Researcher: The target is an IrrE N-terminal-like domain-containing protein from Actinomycetes, possibly just one domain of it, and the binder is a nanobody.

Target sequence: MSSPLLKLPVNTIRQNANEMAREILDEFWPERFLPVDPVQIARDMGVEVFSAELGNDVFGLIYGTPGGAEIYIDRDQPPNRYRFSVAHELGHYVEHSERPGPAAEMDYVDRRSDEDRGSPEEVYANQFAGALLMPEKELRAERARGLNDVQLARLFGVSLSALQYRLQLLGA

Starting nanobody: QVQLVESGGGLVQAGGSLRLSCAASGSTENAKLMGWYRQAPGKQRELVAAIIIEDIPVYADSVKGRFTLSRDNAKNTVYLQMNSLKPEDTAVYYCNVKGSADYWGQGTQVTVSS

Predicted structure:
């Protein structure tokens, strides 16, 4: 069955990813401690996370299992990229969980050479990861307390460029 | 339905080598992972080496450079070549195939003496 995301405008895909990230945080990270720990969230959802040498091009992958899913993240990434990669793969999982059929039919291999992130699934996964790691409410609250971009990136455990892109998307 | 049979375990001196085999009966065509886990007494089972989706090989840090995974598709068999063995490699080694279901072999003992 082809992806249900192929029929949606990009803005709707992003809105759905934002809403899903908020729902996941409400259920699995309700205290909203910063930085958000995507590995712990994944494990609490029944998604195992492994670090491994995946080669030069693959930054992460996920496949479904009868009990949930397994995420593999390339070990040779800086900690902030590692965290984003985990959140990205979890985005694939949550999008697929809304589809009919068993989780075991899901798999994705995410490559650094795939700079064209125009596919609907990649738009969703990237938006989900940003919204999960940098929730709008907490980001705005910390900005209101006077933190600059560098301090925010540090607090949320993301790269400066990822934080600045998130702020741009939020109009903040 | 997949049945897995391991062989090749045994006793070896540190620095030595062993080659484990896992023969699968039944279809592994749609497997997401095919490879090896190990469990030492009192420890949790851990991934050693596997071929996962898109034929990507993965290795535990503790075995990288010493162990090599390979597959013979005609015989539906996966192999683990274990070189430069250390006493900490002592464990029961289990073959595992994951896909629509999770299949495990009976295990084969590897003992590395100093």

What is the site like?

Modeller: It consists mostly of strands, with hydrophobic and aromatic residues such as L61, Y63, Y72 and V109 among charged ones such as E70, D107 and R111. Numbering is sequential along each chain, without an antibody scheme. All structures and binding effects here are predicted by computation, and none is a laboratory measurement.

Researcher: Each trial edits the reference, the best design so far. What happens with K32L and I53Y? In CDR1, K32 touches the target's Y63, forms a salt bridge with D107 and hydrogen-bonds to the A104 backbone. In CDR2, I53 lies against the target's L61, Y63 and V109.

Modeller: Predicted affinity is much lower, and no reliable pose emerges. Leucine cannot make the lysine's polar bonds, and tyrosine may be too bulky, but either edit could be responsible.

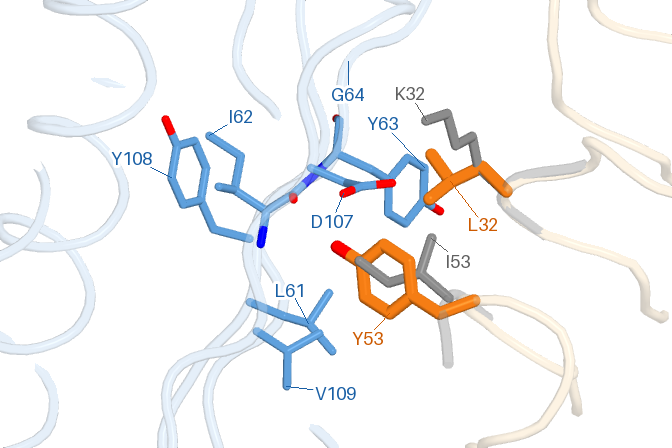
K32L and I53Y are overlaid on the earlier pose near the target's L61, Y63, D107 and V109, with old side chains gray, new ones orange and target residues blue. These views use one predicted model apiece and draw its polar contacts as dashes; the text follows the consensus of the predictions, so the two can differ.

Researcher: What about E54F and V58S in CDR2? E54 touches the target's V109 and pairs with R111, while V58 meets its A52 and Y72.

Modeller: This gives much lower predicted affinity and no trustworthy pose. Plausibly, phenylalanine is a poor partner for the arginine, or serine covers too little of the target's Y72.

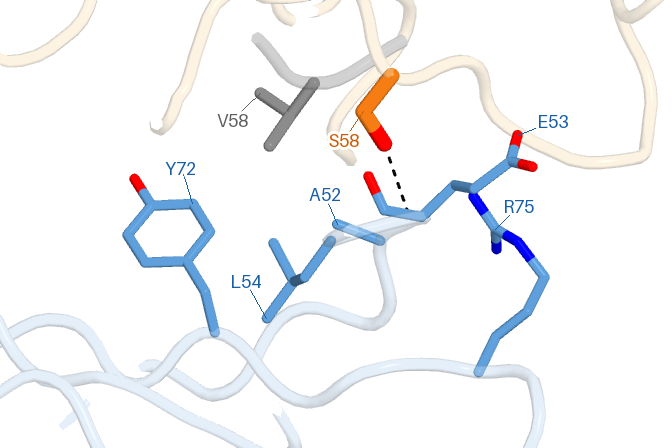
V58S is shown with the target's A52, L54 and Y72.

Researcher: Next are L33S in CDR1 and D102E in CDR3. L33 only grazes the target's Y63, E70 and Y72, and D102 has no lasting contact.

Modeller: Predicted affinity is higher, so both edits enter the reference. S33 settles against the target's Y63, and E102 brushes its P66. The smaller serine may let CDR1 sit more snugly, though its effect cannot be separated from the glutamate's.

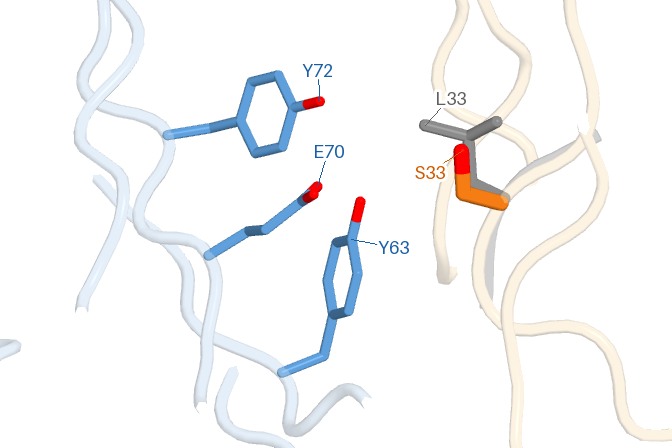
L33S is shown with the target's Y63, E70 and Y72.

Researcher: And I53L with I56T, both in CDR2? I53 now contacts the target's L61, Y63, D107 and V109, and I56 touches its L54.

Modeller: The pair has much lower predicted affinity. L53 loses the target's Y63, and T56 meets L61 instead of L54. The binder's K32 also loses its backbone hydrogen bond, and E54 loses the target's V109 and R111. Altered branching at 53 or a smaller, more polar residue at 56 may unsettle the loop.

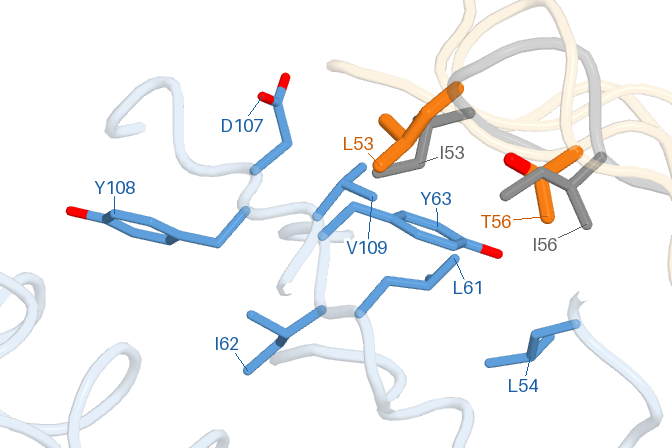
I53L and I56T are shown with the target's L54, L61, Y63 and V109.

Researcher: How do S33T and I52P fare? S33 rests against the target's Y63, and I52, in CDR2, against its L61, Y63 and Y72.

Modeller: Predicted affinity is far lower, with no dependable pose. Proline restricts the backbone and may distort CDR2, although threonine's extra methyl group could also crowd the interface.

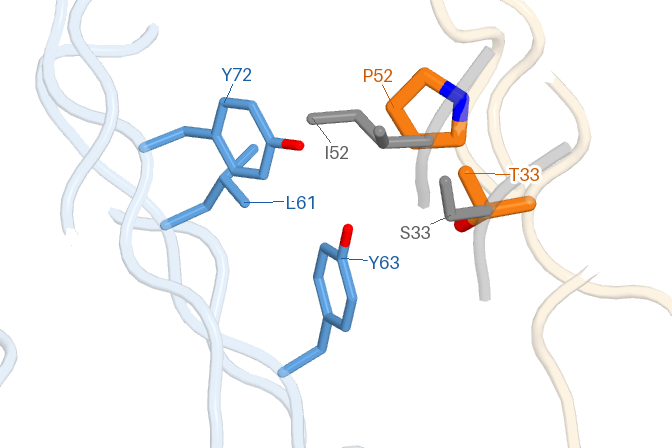
S33T and I52P are overlaid on the earlier pose beside the target's L61, Y63 and Y72.

Researcher: Suppose the edits are S33R and V58N, replacing the serine beside the target's Y63 and the valine beside its A52 and Y72.

Modeller: The result is much lower predicted affinity. R33 gains a salt bridge with the target's E70 and a hydrogen bond to Y72, but N58 hardly reaches A52 and Y72. The binder's K32 loses its backbone hydrogen bond, while framework residues L47 and K64 lose packing against the target's Y72 and E53, respectively. The new polar bonds apparently cannot repay the disturbed fit.

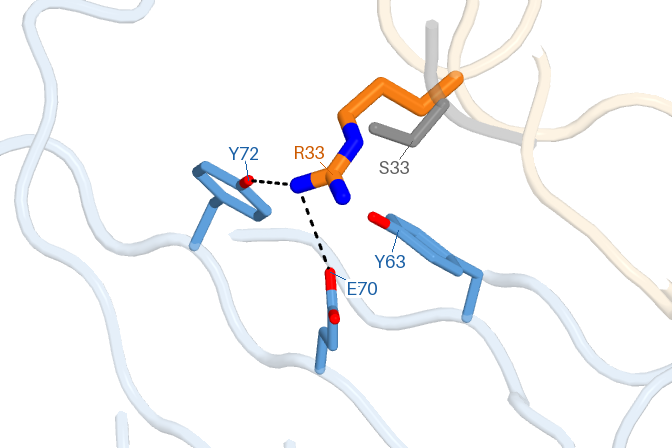
S33R is shown with the target's Y63, E70 and Y72.

Researcher: What about I52V and V58Y? I52 touches the target's L61, Y63 and Y72, and V58 its A52 and Y72.

Modeller: Predicted affinity comes out higher, and both are carried forward. V52 keeps all three partners despite being smaller. Y58 keeps the target's Y72 and reaches F50 in place of A52. A ring likely suits this aromatic patch, though the valine may contribute too.

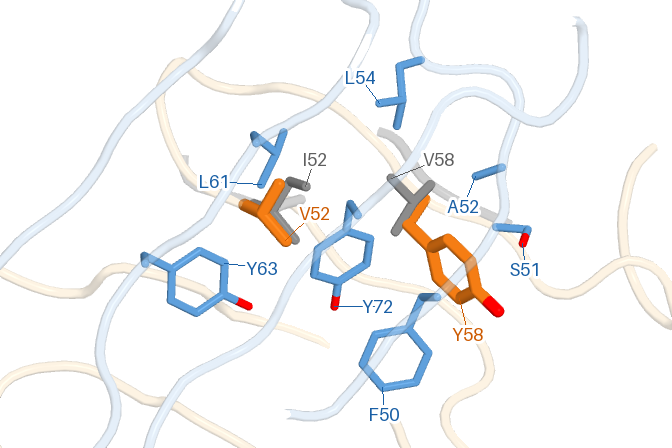
I52V and V58Y are shown with the target's F50, L61, Y63 and Y72.

Researcher: Now take N30G and M34R in CDR1, where neither original residue holds a steady contact.

Modeller: Predicted affinity is essentially unchanged, so the reference stays. Neither replacement engages the target, which probably explains why such different chemistry matters so little.

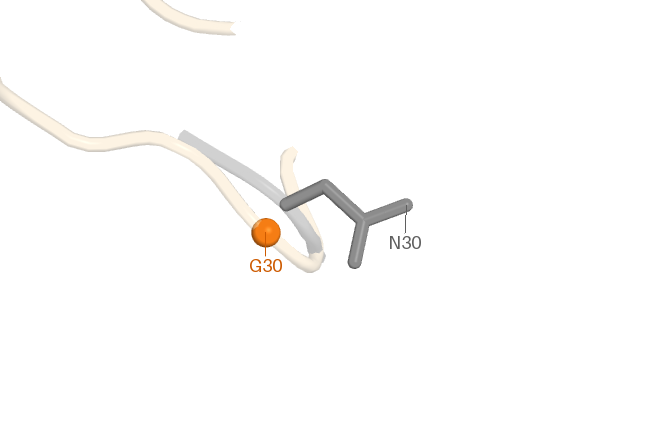
N30G is shown with no target residue near enough to draw.

Researcher: And I56F with P57I in CDR2? In this reference, I56 touches the target's L61, and P57 skims its E53.

Modeller: This design has higher predicted affinity and becomes the reference. F56 spans the target's L54, V58 and L61, while I57 only brushes A52. The broad ring probably buries more of that hydrophobic patch, but removing proline could also help the loop settle.

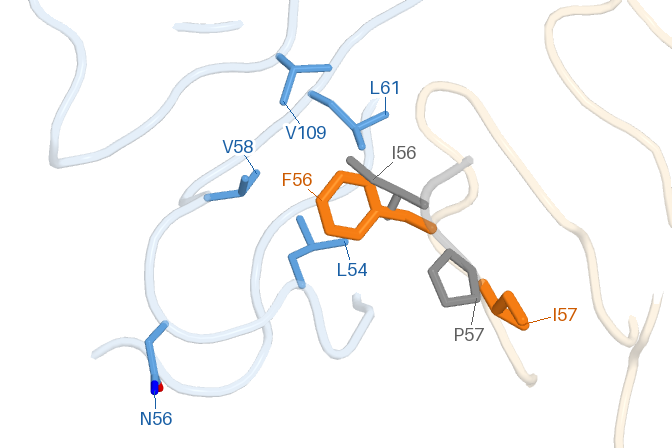
I56F and P57I are shown with the target's L54, V58 and L61.

Researcher: What do S100L and A101Y do in CDR3? Both original residues lightly touch the target's P66, and S100 also grazes its A104.

Modeller: They leave predicted affinity about the same and are not kept. L100 meets the target's P102, and Y101 still only skims P66. Extra bulk at this margin seems to add little.

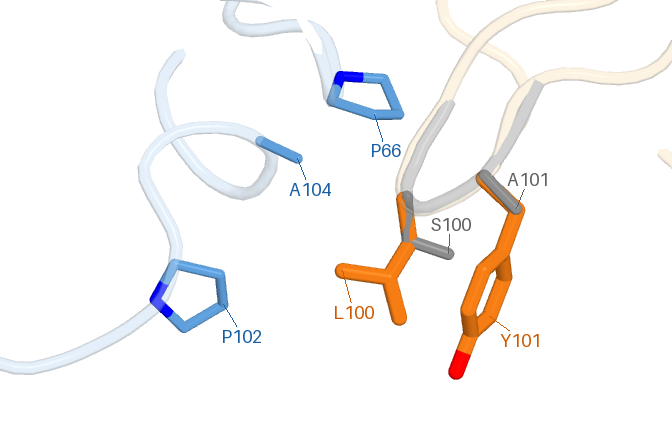
S100L and A101Y are shown with the target's P66, P102 and A104.

Researcher: Consider V52F and I53E. Both current residues contact the target's L61 and Y63; V52 also meets its Y72, and I53 its D107 and V109.

Modeller: Predicted affinity is far lower, and the binder cannot be placed with confidence. Phenylalanine may overfill a space that accommodates valine or isoleucine. Glutamate would bring negative charge near hydrophobic residues and the target's D107. Either could be enough.

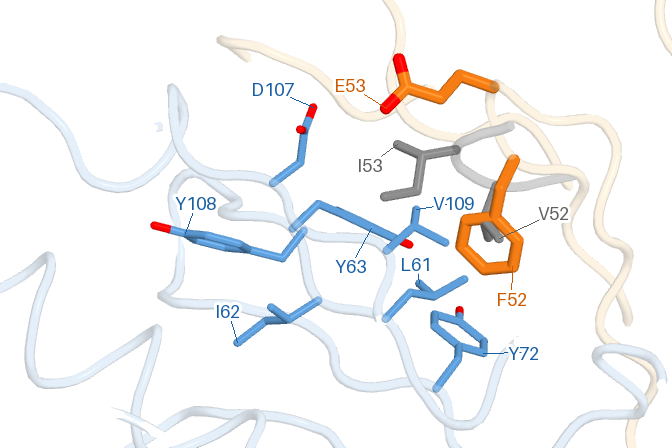
V52F and I53E are overlaid on the earlier pose near the target's L61, Y63, Y72 and D107.

Researcher: How about F56Y and Y58L? F56 covers the target's L54, V58 and L61, and Y58 its F50, S51 and Y72.

Modeller: Much lower predicted affinity follows. Y56 hydrogen-bonds to the target's R111 and touches V58 and V109, leaving L54 and L61. L58 retains only Y72. Despite some gains elsewhere, the binder's L47, V52 and K98 lose the target's F50, Y72 and T65, respectively. The hydroxyl may draw the ring off its patch, while leucine covers less than tyrosine did.

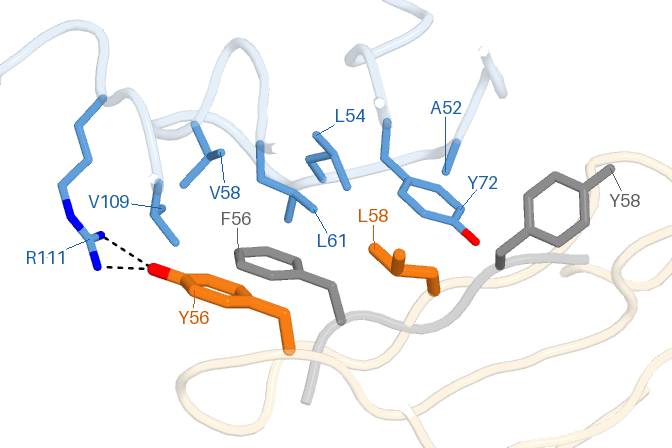
F56Y and Y58L are shown with the target's L54, V58, L61, Y72 and R111.

Researcher: Next come E54Q and Y59V in CDR2. E54 touches the target's V109 and forms a salt bridge with R111; Y59 has no stable contact.

Modeller: There is no clear change in predicted affinity, and the reference stands. Q54 keeps the target's V109 and hydrogen-bonds to R111, while V59 remains uninvolved. A neutral polar partner therefore seems sufficient for that arginine.

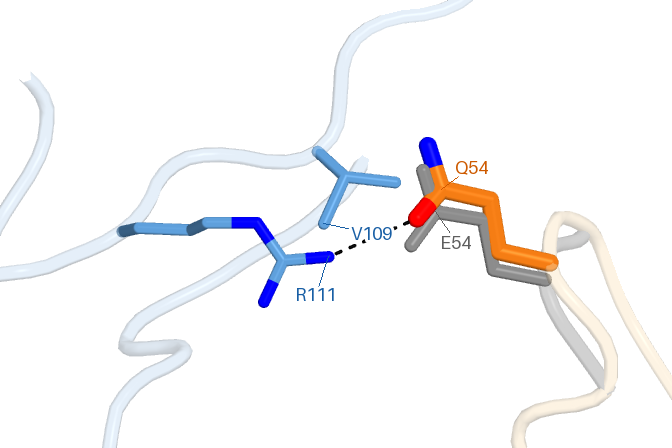
E54Q is shown with the target's V109 and R111.

Researcher: What of F56L and Y58H? These replace the rings over the target's L54, V58 and L61 and over its F50, S51 and Y72.

Modeller: Predicted affinity is lower. L56 only grazes the target's L54 and L61, H58 meets A52 and Y72 without reaching F50, and the binder's V52 loses L61. Both replacements are smaller and probably leave hydrophobic surface uncovered.

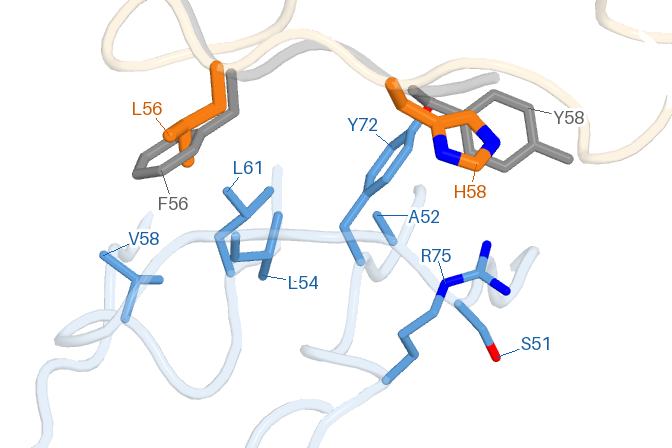
F56L and Y58H are shown with the target's A52, L54, L61 and Y72.

Researcher: And Y58L with E102W? Y58 contacts the target's F50, S51 and Y72, while E102 just brushes its P66.

Modeller: Here predicted affinity is much lower. The pose shifts, with L58 against the target's L61 and Y72, and W102 against G64, T65 and P66. The binder's K64 and K98 gain hydrogen bonds to the target's backbone, but K32 loses Y63 and D107, and L47 loses F50. Adding bulk in CDR3 while removing it in CDR2 may tip the binder out of position.

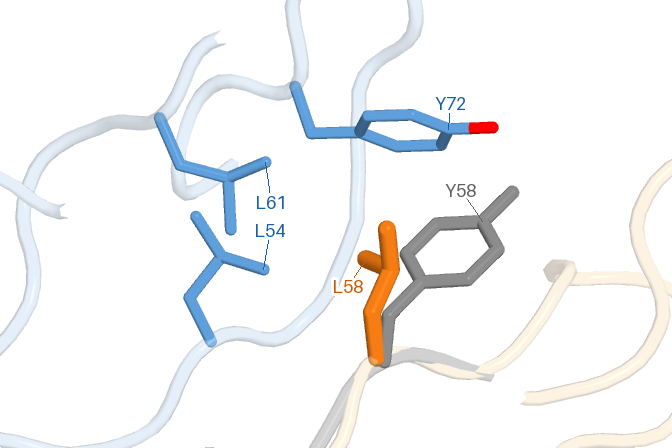
Y58L is shown with the old binder overlaid on the new pose, near the target's L54, L61 and Y72.

Researcher: What if Y58V and E102D restore the starting residues, replacing the tyrosine beside the target's F50, S51 and Y72 and the glutamate near its P66?

Modeller: Predicted affinity is far lower. The binder's V58 touches the target's A52 and Y72 but misses F50 and S51. D102 lies against the target's P66, K32 gains a hydrogen bond to the M106 backbone, and L47 gains Y72. Losing the ring is the likelier cause, as every replacement of Y58 accompanies lower predicted affinity, though always alongside another edit.

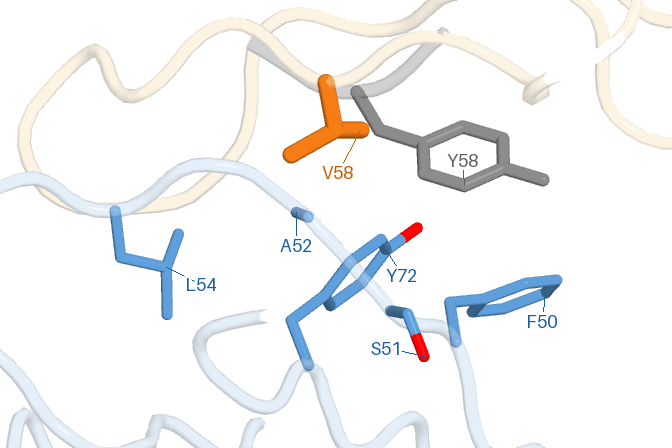
Y58V is shown with the target's F50, S51, A52 and Y72.

Researcher: Which design is best overall?

Modeller: The one carrying L33S, I52V, I56F, P57I, V58Y and D102E. Its predicted affinity is much higher than the starting nanobody's, and its interface is modelled with confidence.

Final nanobody: QVQLVESGGGLVQAGGSLRLSCAASGSTENAKSMGWYRQAPGKQRELVAAIVIEDFIYYADSVKGRFTLSRDNAKNTVYLQMNSLKPEDTAVYYCNVKGSAEYWGQGTQVTVSS

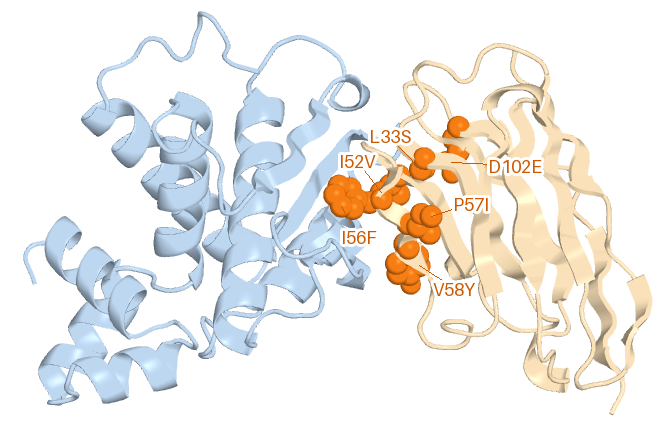
The final complex shows the target in pale blue, the binder in pale orange and side chains that differ from the start as orange spheres.

Researcher: So what does this target want from a binder?

Modeller: The predictions favor a closely fitting, largely hydrophobic CDR2, though paired edits leave individual contributions uncertain. Compact, branched V52 and I53 suit the target's L61 and Y63. F56 covers its L54, V58 and L61, and Y58 covers its F50, S51 and Y72, with the binder's L47 also meeting F50.

Around that core, they favor a small serine at binder position 33 and glutamate or glutamine at 54, facing the target's R111. The binder's K32, D61, K64 and K98 form salt bridges with the target's D107, R75, E53 and E70, respectively, although the last three of those binder positions are untested.

The predictions argue against proline or a large ring at binder position 52, reshaping or charging 53, smaller or more polar residues at 56 and 58, and new bonds that come at the expense of the existing fit.